Edits to a minibinder against CymR

A phenylalanine stood out on one helix of the target site, set between a lysine and a leucine in the sequence and offering an aromatic ring to the binder. The target was the HTH-type transcriptional regulator CymR from Bacteroidota, possibly a single domain of it, and the binder was a helical design of 76 residues. All structures and outcomes here were a prediction model's reading of the interface, and none was measured in a lab.

Target sequence: MLSKRSQYAFKALTYLAEKYNAGPVLISEIAKKKKIPLKFLENILLQLKKEGYLDSKKGKGGGYFLIQNPKKVKIAPIIRIVNGPISMLSCVSLYFYKKCKDCDGQNCGLKEMMTEVRDASLKILEHRTLQDLIV

Starting design: SDELKKEYEELYKELDELAESPIIKEYFGSYIESRRDEAKMMKTQDFTDEDIEAAIEDLKEQIEYIKLFKAMMDAQ

Each trial edited the baseline, meaning the best binder up to that point, beginning with the starting design.

Trial 1. Changing arginine 35 to tyrosine gave a large predicted loss. On binder helix 2, Arg35 had sat close to the like charge of target Arg5, so removing it might have seemed helpful. With tyrosine, however, the model could not place the binder reliably. The rigid ring may have been a poor fit for that space.

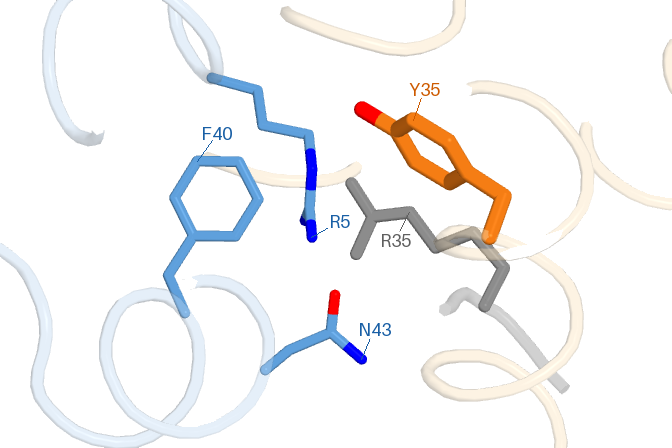
Arginine 35 to tyrosine near target Arg5, Phe40 and Asn43, with the old side chain gray, the new one orange and target residues blue. In every panel, a dashed line is a polar contact in that particular model; a bond that most other predictions lack is treated as absent in the text.

Trial 2. With serine 34 to alanine and alanine 75 to serine, the design was predicted to bind better. On helix 2, Ala34 gave up the serine's hydrogen bond to target Arg5 but kept a backbone hydrogen bond to target Asn43 and still rested against Gln47. At the end of helix 3, Ser75 lost the alanine's contact with target Tyr97. These lost contacts did not explain the gain, though alanine's preference for helices may have steadied helix 2. Both edits entered the baseline.

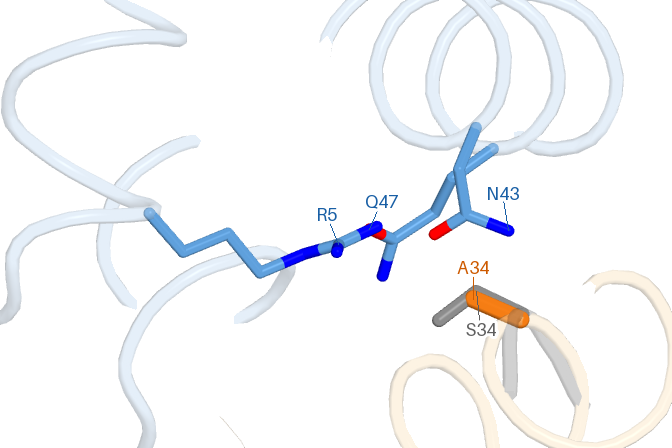
Serine 34 to alanine, with target Arg5, Asn43 and Gln47.

Trial 3. Arginine 35 to alanine with tyrosine 65 to methionine left predicted binding about the same. Ala35 made no lasting target contact, and binder Asp58 gained a salt bridge to target Arg5. On helix 3, Met65 still touched target Met88 but lacked the hydroxyl to hydrogen-bond with the backbone of Pro85. Gains and losses may have cancelled, and neither edit was kept. Since Arg35 appeared dispensable, the loss in trial 1 probably came from the incoming tyrosine.

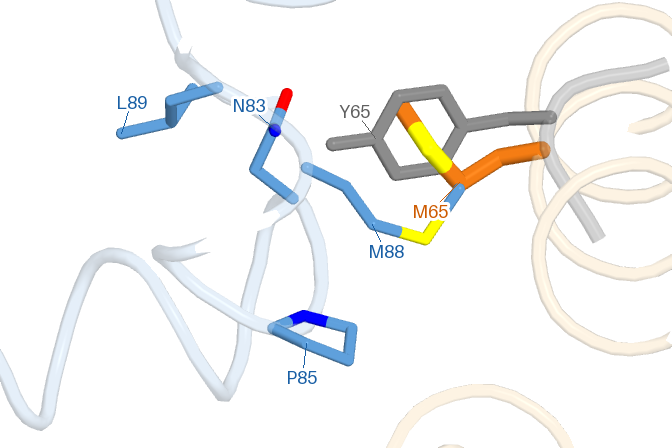
Tyrosine 65 to methionine, with target Asn83, Pro85, Met88 and Leu89.

Trial 4. Alanine 34 to glycine with leucine 68 to valine made the design far less likely to bind, by the model. Gly34 kept the backbone bond to target Asn43 but had no methyl to lay against Gln47, and binder Ser30 lost its hydrogen bonds to target Gln47 and Glu51. Val68, on helix 3, reached target Tyr97. Glycine may have loosened helix 2, although its effect was not separated from the valine's.

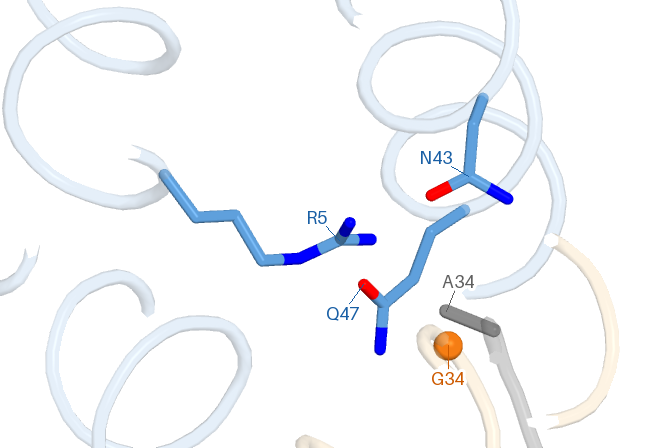
Alanine 34 to glycine beside target Arg5, Asn43 and Gln47.

Trial 5. Serine 30 to alanine with aspartate 51 to isoleucine was predicted to diminish binding sharply, and no dependable complex emerged. In the baseline, Ser30 on helix 2 had hydrogen-bonded to target Gln47 and Glu51, and Asp51 on helix 3 to the backbone of target Lys39. Neither new side chain could form such bonds, so both helices probably lost a polar anchor.

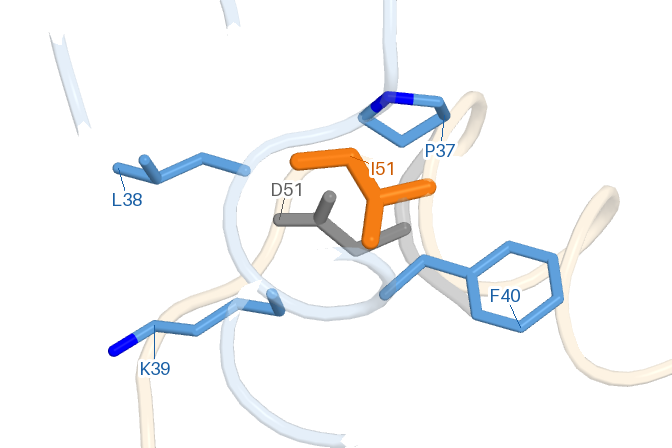
Aspartate 51 to isoleucine, overlaid on the baseline pose, with target Pro37, Leu38, Lys39 and Phe40.

Trial 6. After the single edit of alanine 34 to aspartate, the design was predicted to bind far worse. Ala34 had fitted closely against target Asn43 and Gln47, whereas the variant's position on the target was uncertain. A carboxylate was probably costly to bury in so close an approach, even with target Arg5 nearby.

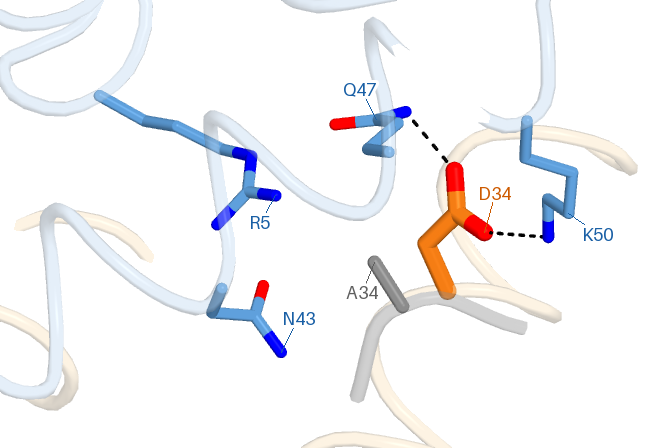
Alanine 34 to aspartate among target Arg5, Asn43, Gln47 and Lys50.

Trial 7. Alanine 34 to tyrosine brought a large predicted loss, and the model settled on no convincing arrangement of the pair. Where a methyl had met target Gln47, a bulky ring probably prevented helix 2 from seating as before.

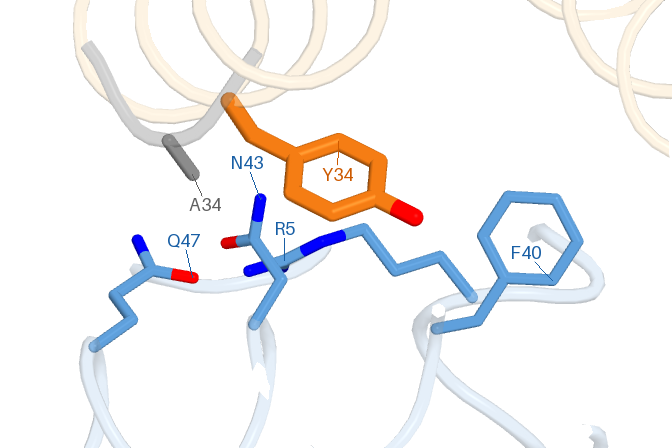
Alanine 34 to tyrosine, with target Arg5, Phe40, Asn43 and Gln47.

Trial 8. Tyrosine 27 to leucine, phenylalanine 28 to isoleucine and aspartate 58 to tryptophan were together predicted to diminish binding greatly. The helix 2 rings had covered target Pro85, with Phe28 also over Gly84, while Asp58 on helix 3 had lain against target Arg5 and Phe40. The variant could not be placed with confidence. Losing flat rings over the loop, or replacing an acid beside an arginine with a bulky indole, could each have been responsible.

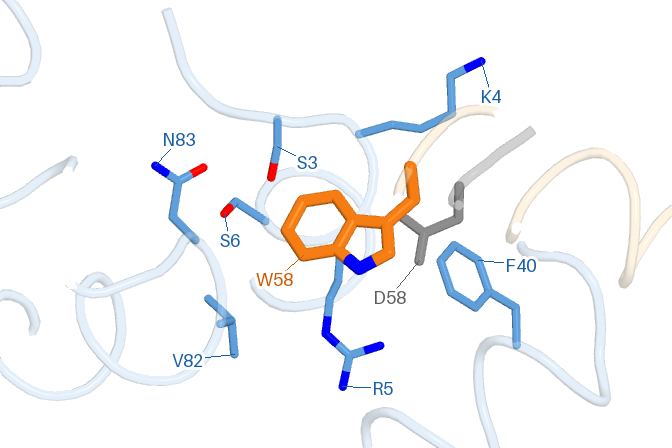
Aspartate 58 to tryptophan, with target residues including Lys4, Arg5, Phe40 and Asn83.

Trial 9. Phenylalanine 47 to tyrosine made no clear difference to predicted binding. From the loop between binder helices 2 and 3, either ring leaned on target Lys39, and the added hydroxyl found no partner on the target. Contacts elsewhere with target Glu42 and Pro37 dropped out. The baseline kept Phe47.

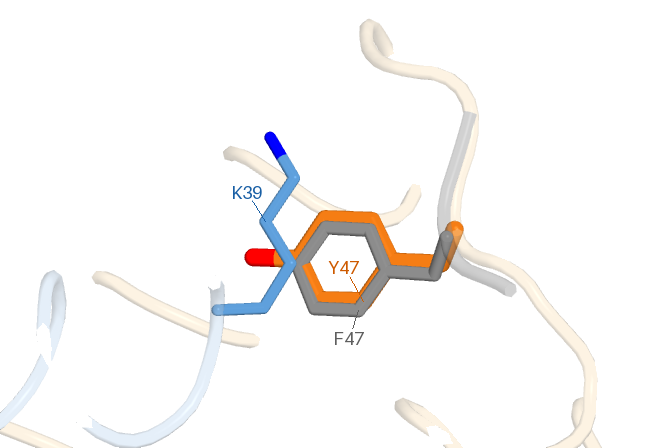
Phenylalanine 47 to tyrosine beside target Lys39.

Trial 10. With aspartate 51 to methionine and glutamate 61 to glutamine, the design was predicted to bind much worse. Met51 still touched target Lys39 but lost the hydrogen bond to its backbone. Further along helix 3, Gln61 let go of target Ser3. Aspartate suits the exposed backbone amides at the start of a helix, where Lys39 sat, so that missing bond was a plausible cause, though either edit could have contributed.

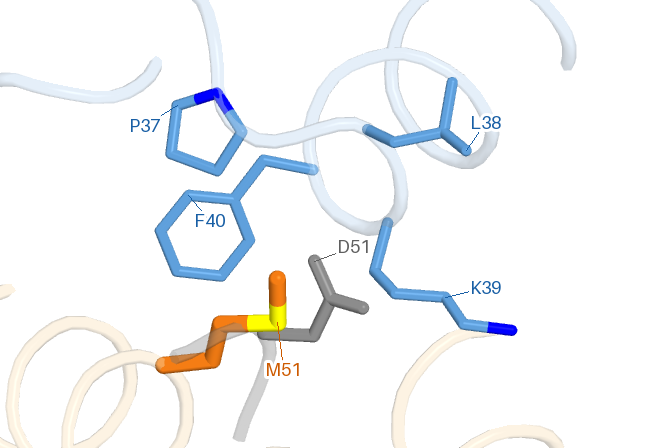
Aspartate 51 to methionine, with target Pro37, Leu38, Lys39 and Phe40.

Trial 11. Phenylalanine 28 to tyrosine with aspartate 51 to phenylalanine produced a steep predicted loss. Tyr28 preserved the contacts with target Gly84 and Pro85. Phe51 lay against target Lys39 and Phe40, but without the backbone hydrogen bond. This suggested that added nonpolar contact could not replace the bond, although a cost from the Tyr28 hydroxyl was not excluded.

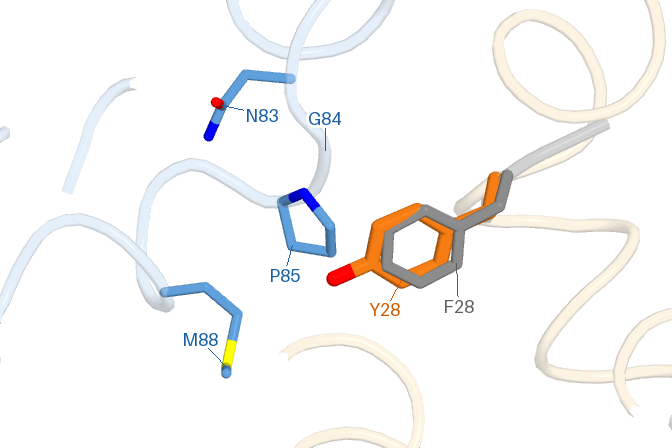
Phenylalanine 28 to tyrosine, with target Asn83, Gly84, Pro85 and Met88.

Trial 12. Aspartate 46 to threonine, aspartate 51 to glutamine and phenylalanine 69 to leucine left the design far less likely to bind, by the model. Asp46 in the binder loop had only grazed target Lys39, while Phe69 on helix 3 had covered target Pro85 and Met88. No trustworthy new contacts could be read. The longer, neutral Gln51 may have missed the target backbone, or the smaller Leu69 may have left a gap.

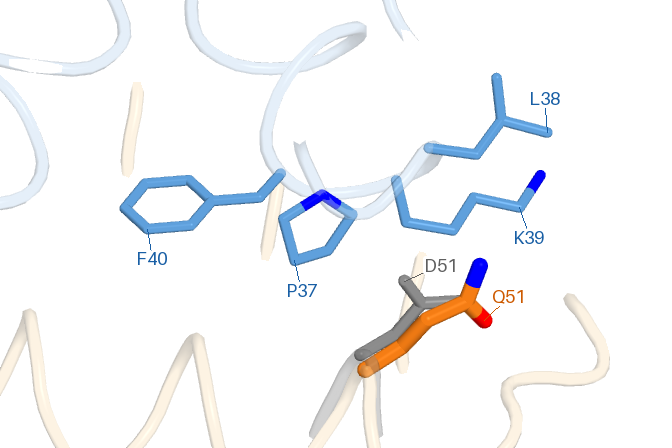
Aspartate 51 to glutamine, overlaid on the baseline pose, with target Pro37 through Phe40.

Trial 13. Phenylalanine 28 to isoleucine with tyrosine 65 to tryptophan was predicted to diminish binding severely, leaving the binder's placement unresolved. Both original rings had faced one target patch, Phe28 at Gly84 and Pro85, and Tyr65 at Met88 and the Pro85 backbone. Isoleucine at 28 had also featured in trial 8, which made it a suspect, but it was never tested alone and the larger Trp65 might have crowded the patch.

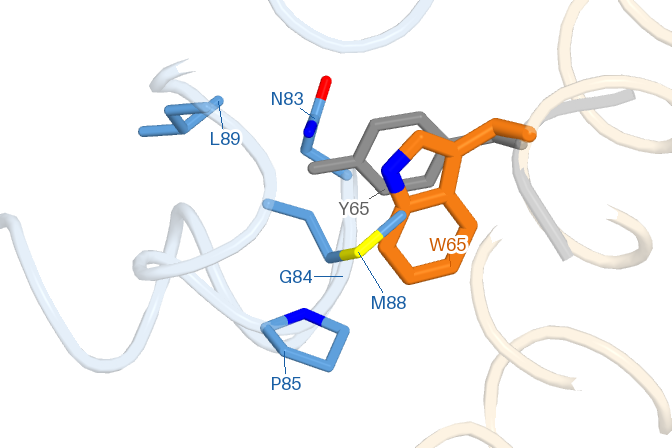
Tyrosine 65 to tryptophan, overlaid on the baseline pose, with target residues including Gly84, Pro85 and Met88.

Trial 14. Leucine 68 to glutamine gave a predicted gain. Leu68 had only brushed target Met88, and Gln68 lay just as lightly against target Met88, Leu94 and Lys98. A polar amide may have suited this rim of the interface better. Elsewhere, binder Ala55 met target Phe40, binder Asp58 bonded to the backbone of target Arg5, and binder Tyr31 left that arginine, so a subtle reseating may also have helped. Gln68 joined the baseline.

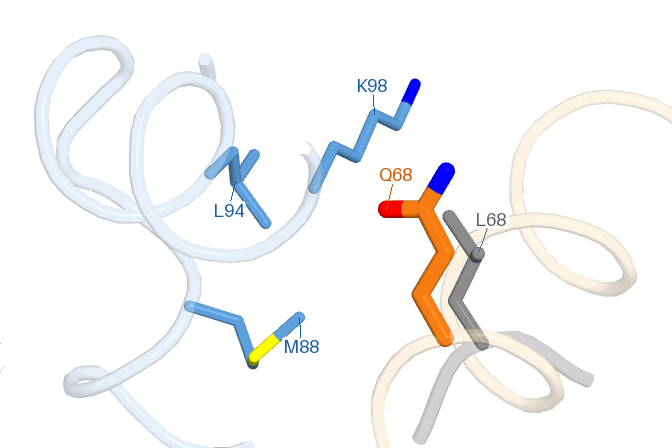
Leucine 68 to glutamine, with target Met88, Leu94 and Lys98.

Trial 15. Tyrosine 31 to leucine, phenylalanine 47 to tryptophan and leucine 59 to alanine were predicted to boost binding. On helix 2, Leu31 settled against target Val82 and Asn83, whereas the tyrosine had made only glancing contacts. The broader Trp47 reached target Phe40 as well as Lys39. Position 59 on helix 3 had no stable target contact before or after. Binder Asp58 traded its bond to the backbone of target Arg5 for a salt bridge, and binder Arg35 no longer sat close to that like charge. All three edits entered the baseline, with their individual shares unknown.

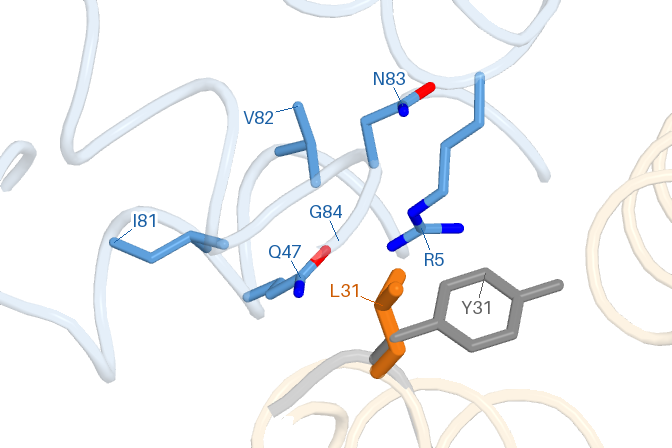
Tyrosine 31 to leucine, with target residues including Arg5, Ile81, Val82 and Asn83.

Trial 16. Alanine 34 to tyrosine, aspartate 46 to glutamate and glutamate 50 to lysine gave a large predicted loss. Tyr34 touched target Arg5, Asn43, Ile44 and Gln47 but forfeited the backbone hydrogen bond to Asn43. Glu46 skimmed target Lys39 as the aspartate had, and Lys50 on helix 3 largely withdrew from target Pro37. Given trial 7, the tyrosine was the likeliest cause, despite its wider contacts.

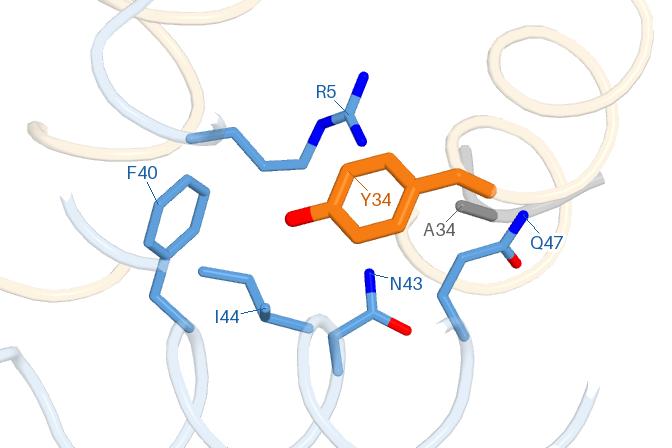
Alanine 34 to tyrosine, with target Arg5, Phe40, Asn43, Ile44 and Gln47.

The best design overall came from trial 15 and carried Leu31, Ala34, Trp47, Ala59, Gln68 and Ser75. It was predicted to bind far better than the start, and its interface was modelled with confidence.

Final design: SDELKKEYEELYKELDELAESPIIKEYFGSLIEARRDEAKMMKTQDWTDEDIEAAIEDAKEQIEYIKQFKAMMDSQ

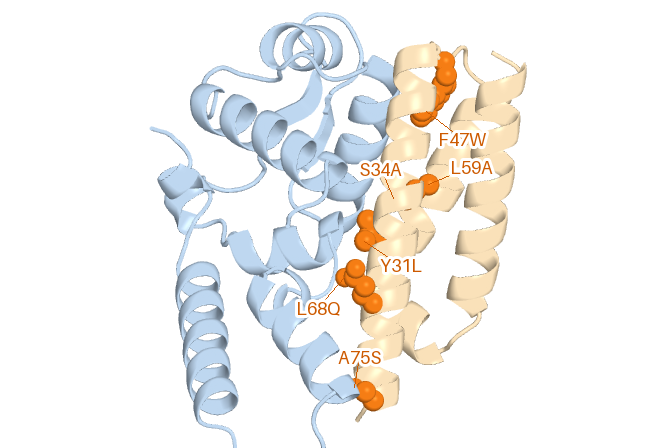
The whole final complex, with the target pale blue, the binder pale orange and side chains that differ from the start as orange spheres.

The predictions favored a small residue at binder position 34, with alanine in the best design, letting helix 2 lie against target Asn43 and Gln47. Aspartate and tyrosine were strongly disfavored there, as was glycine in a paired edit. They also favored keeping Asp51, which in the final model bonded to the backbone of target Leu38, Lys39 and Phe40. Every design that replaced it showed a large predicted loss, though each carried other edits too. Further polar support came from binder Ser30 at target Gln47 and Glu51, binder Asp58 at target Arg5, and binder Glu33 and Asp37 at target Lys50.

Over the target's Gly84, Pro85 and Met88, the favored designs kept the rings of Tyr27, Phe28, Tyr65 and Phe69. Combinations that put branched aliphatic residues at 27, 28 or 69 fared badly, while one with methionine at 65 was tolerated. The model also preferred polar Gln68 at the rim and, as part of a joint edit, Trp47 over target Lys39 and Phe40 with Leu31 against target Val82. Overall, the predictions argued against gaining bulk at 34 or 51 at the price of a backbone hydrogen bond.